Designing a minibinder against a Mycena protein

The target is a Type I restriction enzyme R protein N-terminal domain-containing protein from Mycena.

Target sequence: MADWPDSVLRRFHAVPPNPRENDFYGPWNKLLSYLFPPASDFTVVPQSYLLSTSRETADFVVEYEILYNNVPVLIVEIKPPGNLRLPTAREEADIQIRRRIRDLSEDCLLPTLHAVSAFGTQVAFYRMATGHQIIPERIPPDPTLLTDTAPLHWWSCDVLQDEGRRKFRSMVTEIEQACENLE

Starting binder: MSRAERKRAARRPALEKGIAGSQKMVDLNRDLYENGGAYEKSALSSIEIFQELKALYQEQVALL

Folding the sequences together gives this model.
């Protein structure tokens, strides 16, 4: 499978050391706009949620919602890469993306709604087939045992490497084929 | 209305969401830039990217 275009790779490679979340807004926008061009029937919708009114404590949730015409077909949520090693950050990302999948499933007309959780370029692939549970299956917290509810291996792929690129392209192809069947 | 016209019309709400979302990202990054520090260079790059996306979707609306 061919590598990402140089224009996309240059954006990801320009991210500085010790990056912040916002260093990934541009690169991910470039990748998603390549995969879902503006002239197509798909629209890449950046969304942001301000969680605080204070500049010093301002938190944002930034995600991309991909629409086929006006039907949600993919969500991509972006987190800083330095947080991947923290079990609490993975748990928060896991809870957040599962909530978004369930919220969007009511409006999704595809047989499967896909979602991607990203810490920088490290990605975890989520999906929910109509009438089924979200995959991967939720690992509940245990009141007596320390439990990693979002294991690191869910983010085992780098979107810039062969396996992550292949999986991401395969997901996009599945979405495109499902959208053709909506016609 | 033809089938092609109905399909193009169905996309308009999505394009309007894309325009609004891109503008919101411009506004967020403008705030990061004005409040300075470690975000300044990244915020300028992001403003340019989201202004371009907004313009591309505005062009698509004009073709409907």
């Amino acid at each position: 499978m061919a590598d990402w275009p140089d224009s996309v790779l240059r954006r990801f490679h320009a991210v500085p050391p010790n990056p912040r979340e916002n260093d990934f807004y541009g690169p991910w926008n470039k990748l998603l706009s390549y995969l879902f061009p503006p002239a197509s029937d798909f629209t890449v919708v950046p969304q942001s949620y301000l969680l605080s009114t204070s500049r010093e404590t301002a938190d944002f949730v930034v995600e991309y919602e991909i629409l086929y015409n006006n039907v949600p077909v993919l969500i991509v949520e972006i987190k800083p890469p330095g947080n991947l090693r923290l079990p609490t950050a993975r748990e928060e990302a896991d809870i957040q993306i599962r909530r978004r999948i369930r919220d969007l499933s009511e409006d999704c007309l595809l047989p499967t709604l896909h979602a991607v959780s990203a810490f920088g370029t490290q990605v975890a692939f989520y999906r929910m087939a109509t009438g089924h549970q979200i995959i991967p299956e939720r690992i509940p917290p245990d009141p007596t045992l320390l439990t990693d509810t979002a294991p690191l291996h869910w983010w085992s792929c780098d979107v810039l490497q062969d396996e992550g690129r292949r999986k991401f392209r395969s997901m996009v192809t599945e979405i495109e084929q499902a959208c053709e069947n909506l016609e | 209305m033809s089938r092609a016209e109905r399909k193009r019309a169905a996309r308009r709400p999505a394009l309007e969401k894309g325009i609004a979302g891109s503008q919101k990202m411009v506004d967020l990054n403008r705030d990061l830039y004005e409040n300075g520090g470690a975000y300044e260079k990244s915020a300028l790059s992001s403003i340019e990217i989201f202004q371009e996306l907004k313009a591309l979707y505005q062009e698509q609306v004009a073709l409907l």

All structures and binding changes here are a computer model's predictions, not measurements.

The first mutant changes binder phenylalanine 50 to tyrosine, and computed binding stays about the same. In the second helix, Phe50 rests against the target's Tyr25, Asn29 and Pro46. Tyrosine gives up the Asn29 contact but reaches target Tyr64 and hydrogen-bonds to it, apparently an even trade. The starting design remains the parent, the best so far.

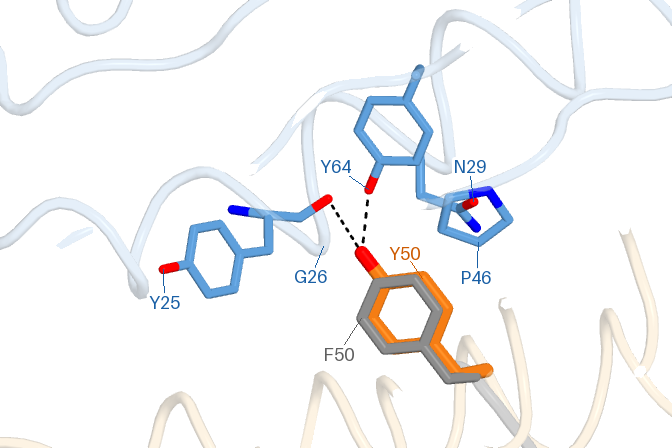
Phenylalanine 50 to tyrosine near target Tyr25, Pro46 and Tyr64, with the old side chain gray, the new one orange and target residues blue. Dashes in these pictures mark polar contacts in a single prediction; the text counts only contacts that most of the models share.

Next, lysine 24 goes to proline, leucine 56 to valine and tyrosine 57 to arginine. The modelled interaction gets much weaker, and no reliable binding arrangement emerges. In the parent, Lys24 bonds to the backbone of target Ser48, while Leu56 and Tyr57 cover target Pro38. Proline lacks the amide hydrogen that a helix needs and may distort the first helix, though any of the mutations could contribute.

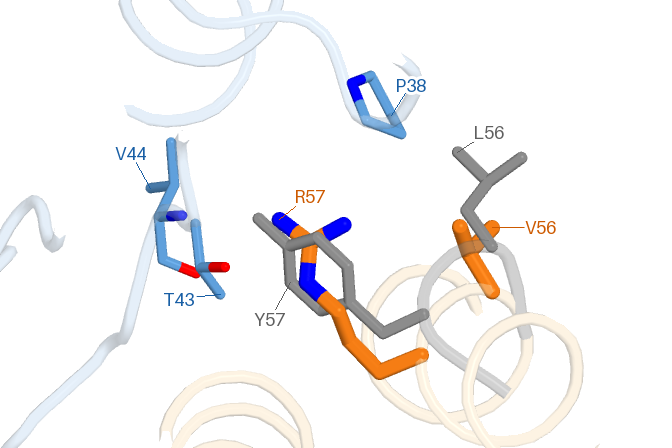
Tyrosine 57 to arginine and leucine 56 to valine beside target Pro38, Thr43 and Val44.

Changing only tyrosine 57 to asparagine leaves computed binding level. The binder's ring lies against target Pro38, Thr43 and Val44 and bonds to the Val44 backbone, whereas the short asparagine hardly reaches them. Those contacts appear dispensable on their own.

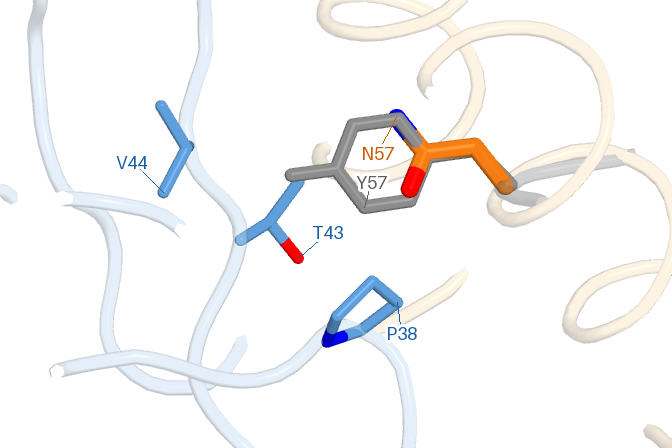
Tyrosine 57 to asparagine near target Pro38, Thr43 and Val44.

With leucine 28 to glutamine, tyrosine 39 to asparagine and phenylalanine 50 to leucine, the modelled interaction holds steady. Binder Gln28 keeps leucine's contact with target Phe60 and adds a hydrogen bond to Ser48. In the binder's loop, Asn39 loses the packing on target Arg20 and Asn22, while Leu50 retains only target Pro46. Gains and losses may cancel.

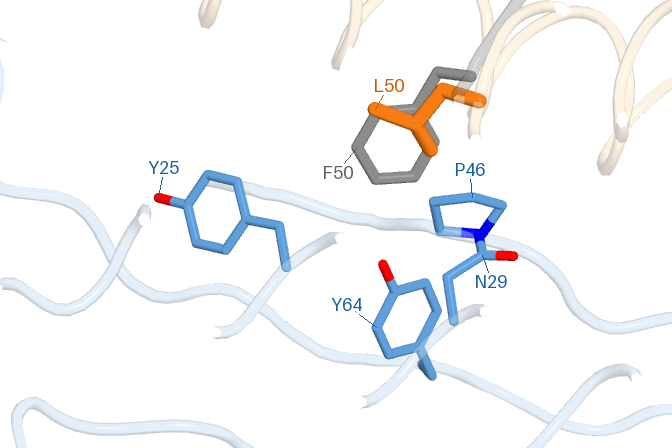
Phenylalanine 50 to leucine near target Tyr25, Asn29 and Pro46.

Mutating binder arginine 11 to lysine makes little difference to computed binding. From the first helix, the arginine hydrogen-bonds to target Thr43 and the backbones of Pro38, Ser40 and Phe42. Lysine's single amino group keeps only the Ser40 bond, so a long, positive side chain may suffice without the full network.

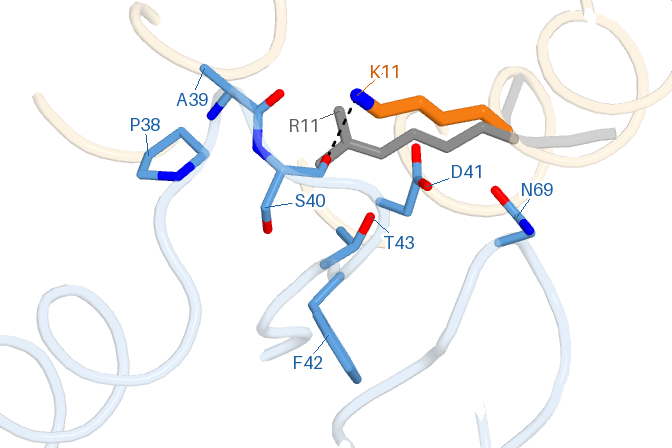
Binder arginine 11 to lysine beside target Pro38, Ser40, Phe42 and Thr43.

For alanine 43 to lysine, the modelled interaction is essentially unchanged. Binder Ala43 only grazes target Asn22, but lysine hydrogen-bonds to it and forms a salt bridge with Asp23. Meanwhile binder Tyr39 loses its packing on target Arg20 and Asn22, which may offset the gain.

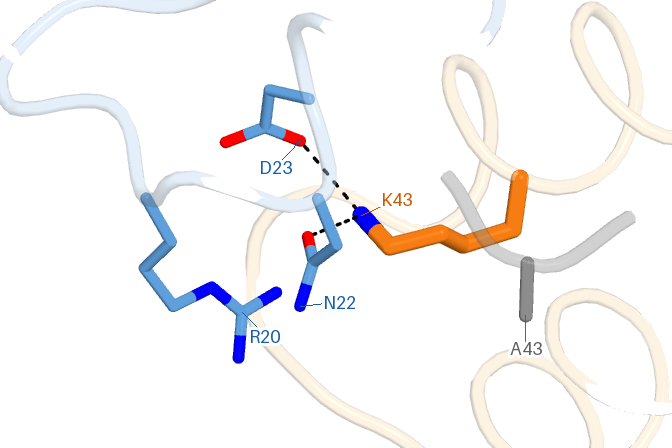
Alanine 43 to lysine near target Asn22 and Asp23.

Computed binding scarcely moves when leucine 28 becomes glutamate. The binder exchanges hydrophobic packing on target Phe60 for a hydrogen bond to Ser48. With both a ring and a hydroxyl nearby, this site seems to accept either chemistry.

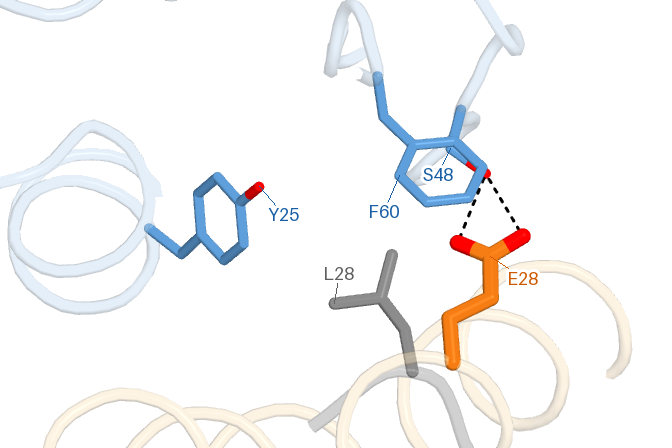
Leucine 28 to glutamate near target Ser48 and Phe60.

The next mutant combines isoleucine 49 to valine, phenylalanine 50 to tryptophan and leucine 56 to tyrosine, and the modelled interaction is about as strong as the parent's. Binder Val49 keeps target Gly26 but loses the target's Arg11 and Asn29. Trp50 adds target Tyr64, and Tyr56 still covers Pro38. The larger rings fit, but binder Met25 loses target Tyr25 and Pro46, so packing is largely redistributed.

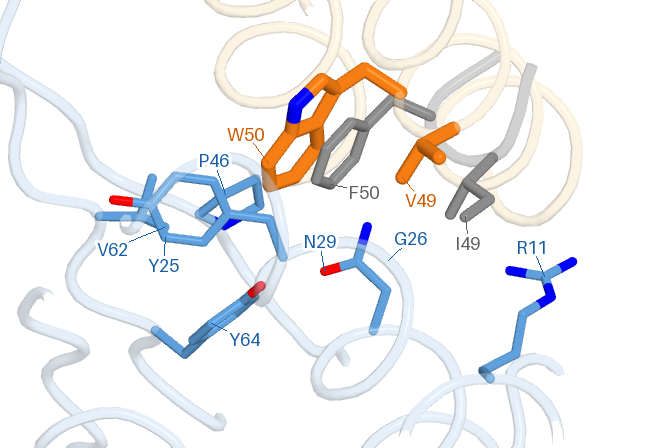
Phenylalanine 50 to tryptophan and isoleucine 49 to valine near target Tyr25, Gly26, Pro46 and Tyr64.

When leucine 53 becomes glutamine, computed binding goes up. In the binder's second helix, leucine packs against target Pro46, while glutamine instead hydrogen-bonds to target Asn29. Pairing two amides plausibly suits this partly polar surface. The binder's loop also gains contacts, with the Gly37 backbone bonding to target Arg20 and Tyr39 meeting Pro16, so the benefit may extend beyond one bond. This mutant becomes the parent.

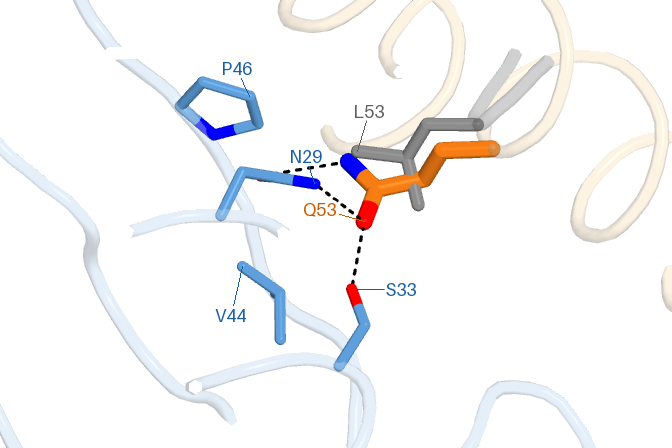
Leucine 53 to glutamine near target Asn29 and Pro46.

Glycine 36 to methionine, isoleucine 49 to valine and tyrosine 57 to phenylalanine together send computed binding sharply down. Binder Met36 finds no lasting partner, and the loop loses its contacts with target Arg20, Pro16 and Asn18. Val49 no longer reaches the target's Arg11, and Phe57 cannot bond to the Val44 backbone. Since earlier mutants tolerate those last two losses, suspicion falls on replacing glycine, whose flexibility the loop may need. The mutation is not tested alone.

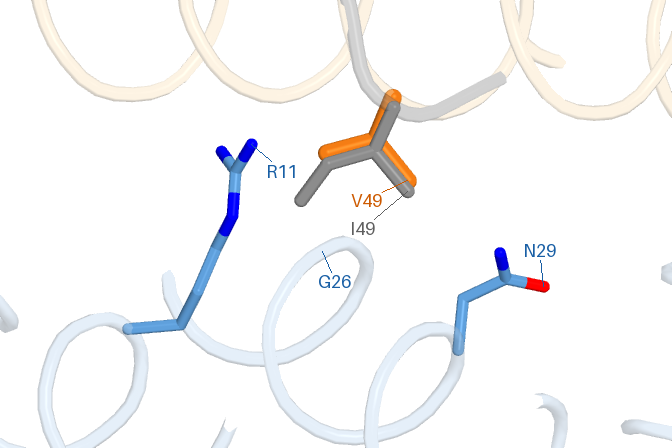
Isoleucine 49 to valine beside target Arg11, Gly26 and Asn29.

Arginine 3 to glutamate, serine 42 to threonine and isoleucine 49 to valine leave the modelled interaction much as it is. Reversing the charge at binder position 3 removes a salt bridge to target Glu183. Thr42 preserves serine's hydrogen bond to target Asp23 and adds packing on Pro16, and Val49 here keeps all of isoleucine's partners. The lost bridge seems expendable in this combination.

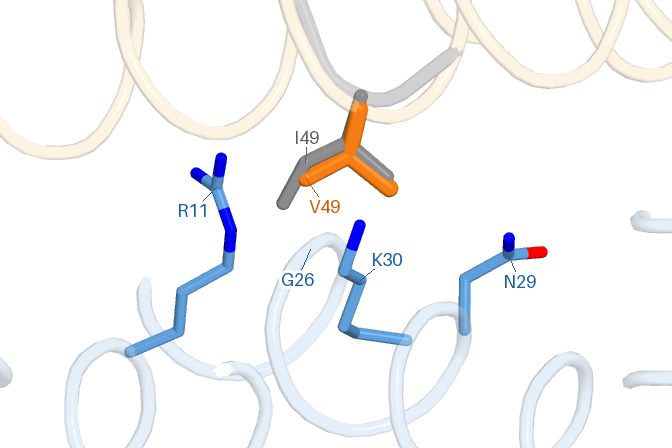
Isoleucine 49 to valine near target Arg11, Gly26, Asn29 and Lys30.

The binder next takes arginine 11 to alanine, alanine 14 to glutamine and glycine 21 to phenylalanine. The modelled interaction weakens greatly. Ala11 loses the whole hydrogen-bond network, of which lysine keeps at least a part. Gln14 adds target Val45 to its Leu67 contact, Phe21 presses on target Pro46 and Val62, and the binder shifts position. A lost anchor, new bulk on the first helix, or both could be responsible.

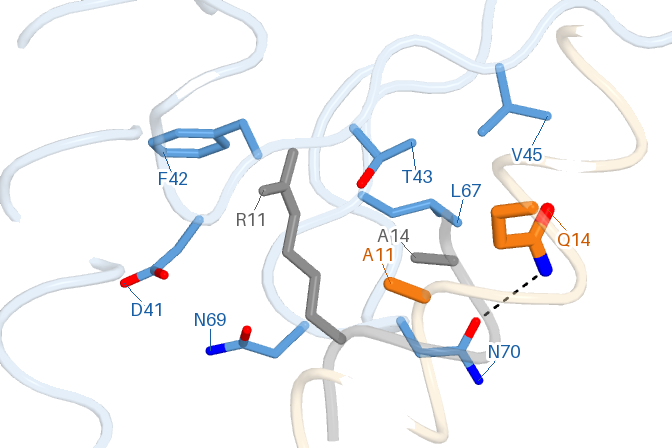
Binder arginine 11 to alanine and alanine 14 to glutamine near target Phe42, Thr43, Val45 and Leu67.

With glycine 18 to alanine, computed binding shows no real change. The added methyl on the binder's first helix meets target Val45, but binder Lys17 and Gln53 lose their hydrogen bonds to target Asn70 and Asn29. That reinforces the caution against crediting glutamine's benefit to one bond.

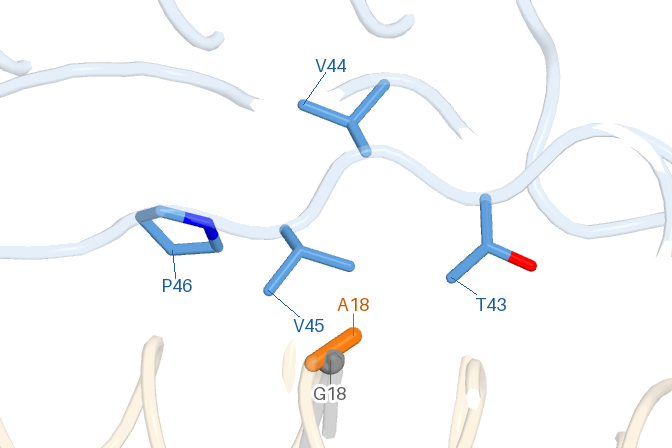
Glycine 18 to alanine beside the target stretch from Thr43 to Pro46.

Phenylalanine 50 to valine also keeps the modelled interaction near the parent's. The small binder side chain leaves target Tyr25 and Pro46 and merely brushes Asn29. The contacts do not explain why this costs so little, but no replacement tried here shifts the outcome appreciably.

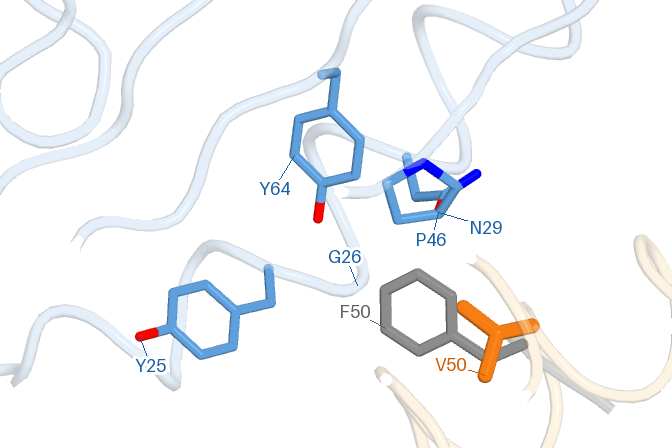
Phenylalanine 50 to valine near target Tyr25, Asn29 and Pro46.

After glutamate 48 to aspartate, computed binding is practically the same. Both acidic binder residues form a salt bridge with the target's Arg11, so the shorter chain apparently still delivers the charge.

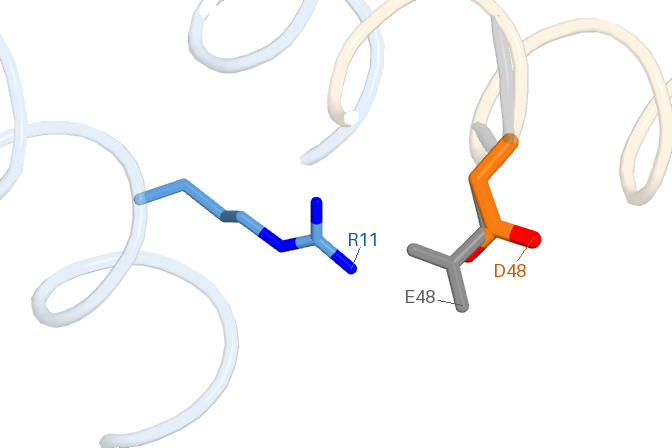
Glutamate 48 to aspartate beside the target's Arg11.

A mutant carrying arginine 3 to lysine, leucine 15 to phenylalanine and glycine 21 to arginine has a weaker modelled interaction. Binder Lys3 drops the bridge to target Glu183, and Phe15 makes little contact. Arg21 hydrogen-bonds to target Gln47, Ser48 and the Pro46 backbone, yet binder Arg11 loses its bond to Pro38 and Ala14 leaves Leu67. Both mutants with a large residue at 21 fare worse, which suggests that bulk there unsettles the helix's fit, although neither isolates it.

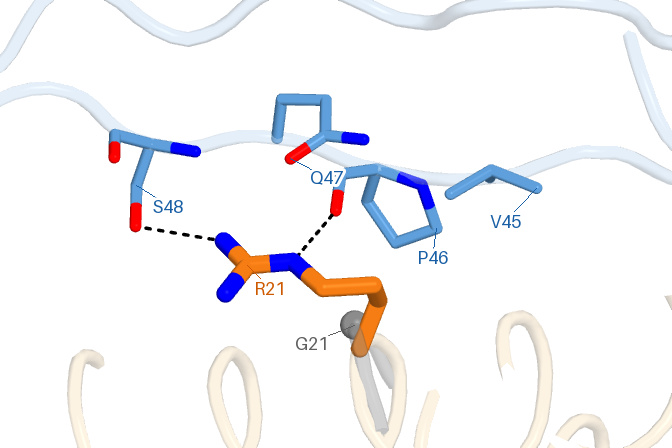
Glycine 21 to arginine beside target Val45, Pro46, Gln47 and Ser48.

Binder proline 13 to alanine, asparagine 29 to valine and tyrosine 39 to aspartate are tried together, and computed binding goes up. Ala13 has less contact with target Asn70, and Val29, like the asparagine, hardly meets target Tyr25. Of tyrosine's partners, target Pro16, Asn18, Arg20 and Asp23, Asp39 keeps only Pro16. However, the backbones of binder Gly37 and Ser45 gain hydrogen bonds to the target's Asn22 and Arg11. Removing proline may steady the first helix, and a smaller residue may let the loop settle, but the credit cannot be divided. All three mutations pass into the new parent.

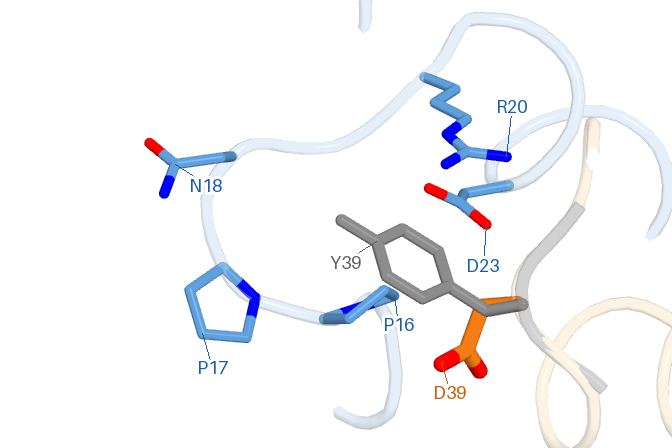
Tyrosine 39 to aspartate near target Pro16, Asn18, Arg20 and Asp23.

Changing glutamine 60 to tryptophan has no clear effect on the modelled interaction. Near the end of the binder's second helix, both residues lie against target Pro38 and Ala39, so the large ring finds no new partner. The parent is kept.

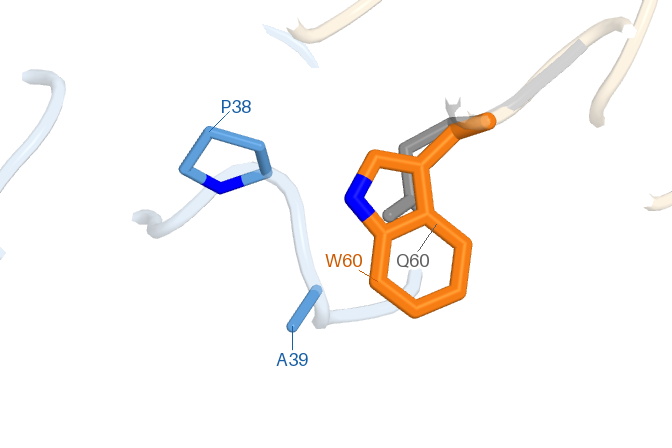
Glutamine 60 to tryptophan beside target Pro38 and Ala39.

The best design therefore carries leucine 53 to glutamine, proline 13 to alanine, asparagine 29 to valine and tyrosine 39 to aspartate. Its computed binding is far stronger than the starting design's, and its interface is predicted with confidence.

Final binder: MSRAERKRAARRAALEKGIAGSQKMVDLVRDLYENGGADEKSALSSIEIFQEQKALYQEQVALL

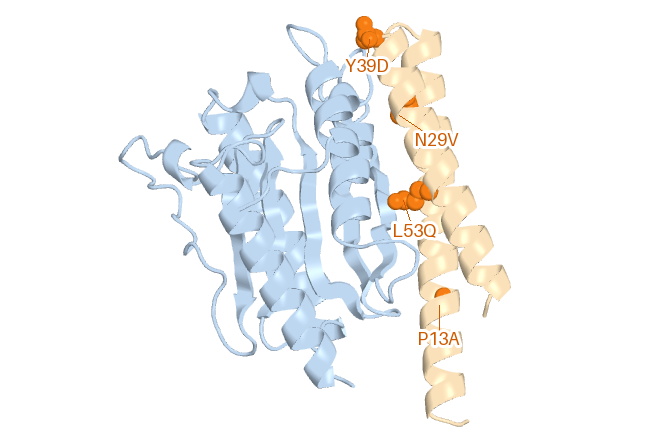
The final complex, with the target pale blue, the binder pale orange and side chains that differ from the start as orange spheres.

Against this target, the predictions favor a first helix with a long, positive residue at binder position 11, facing the target backbone from Pro38 to Phe42. Binder Met25 supplies hydrophobic packing on target Tyr25, Pro46 and Val62, while positions 14, 18 and 21 seem safest small. In the loop, binder Gly36 and Gly37 offer backbone bonds to target Arg20 and Asn22. Ala13, Val29 and Asp39 are favored as a set.

On the second helix, the clearest predicted preference is for glutamine over leucine at binder position 53, facing target Asn29. Acidic residues at 48 and 52 complement the target's Arg11 and Lys30, and a hydroxyl at 42 meets Asp23. Binder positions 49, 50, 56 and 60 supply packing but tolerate different sizes, and larger rings bring no predicted gain. The predictions advise against proline at 24, bulk at 21 or 36, and alanine at 11, with the caution that each appears only alongside other mutations.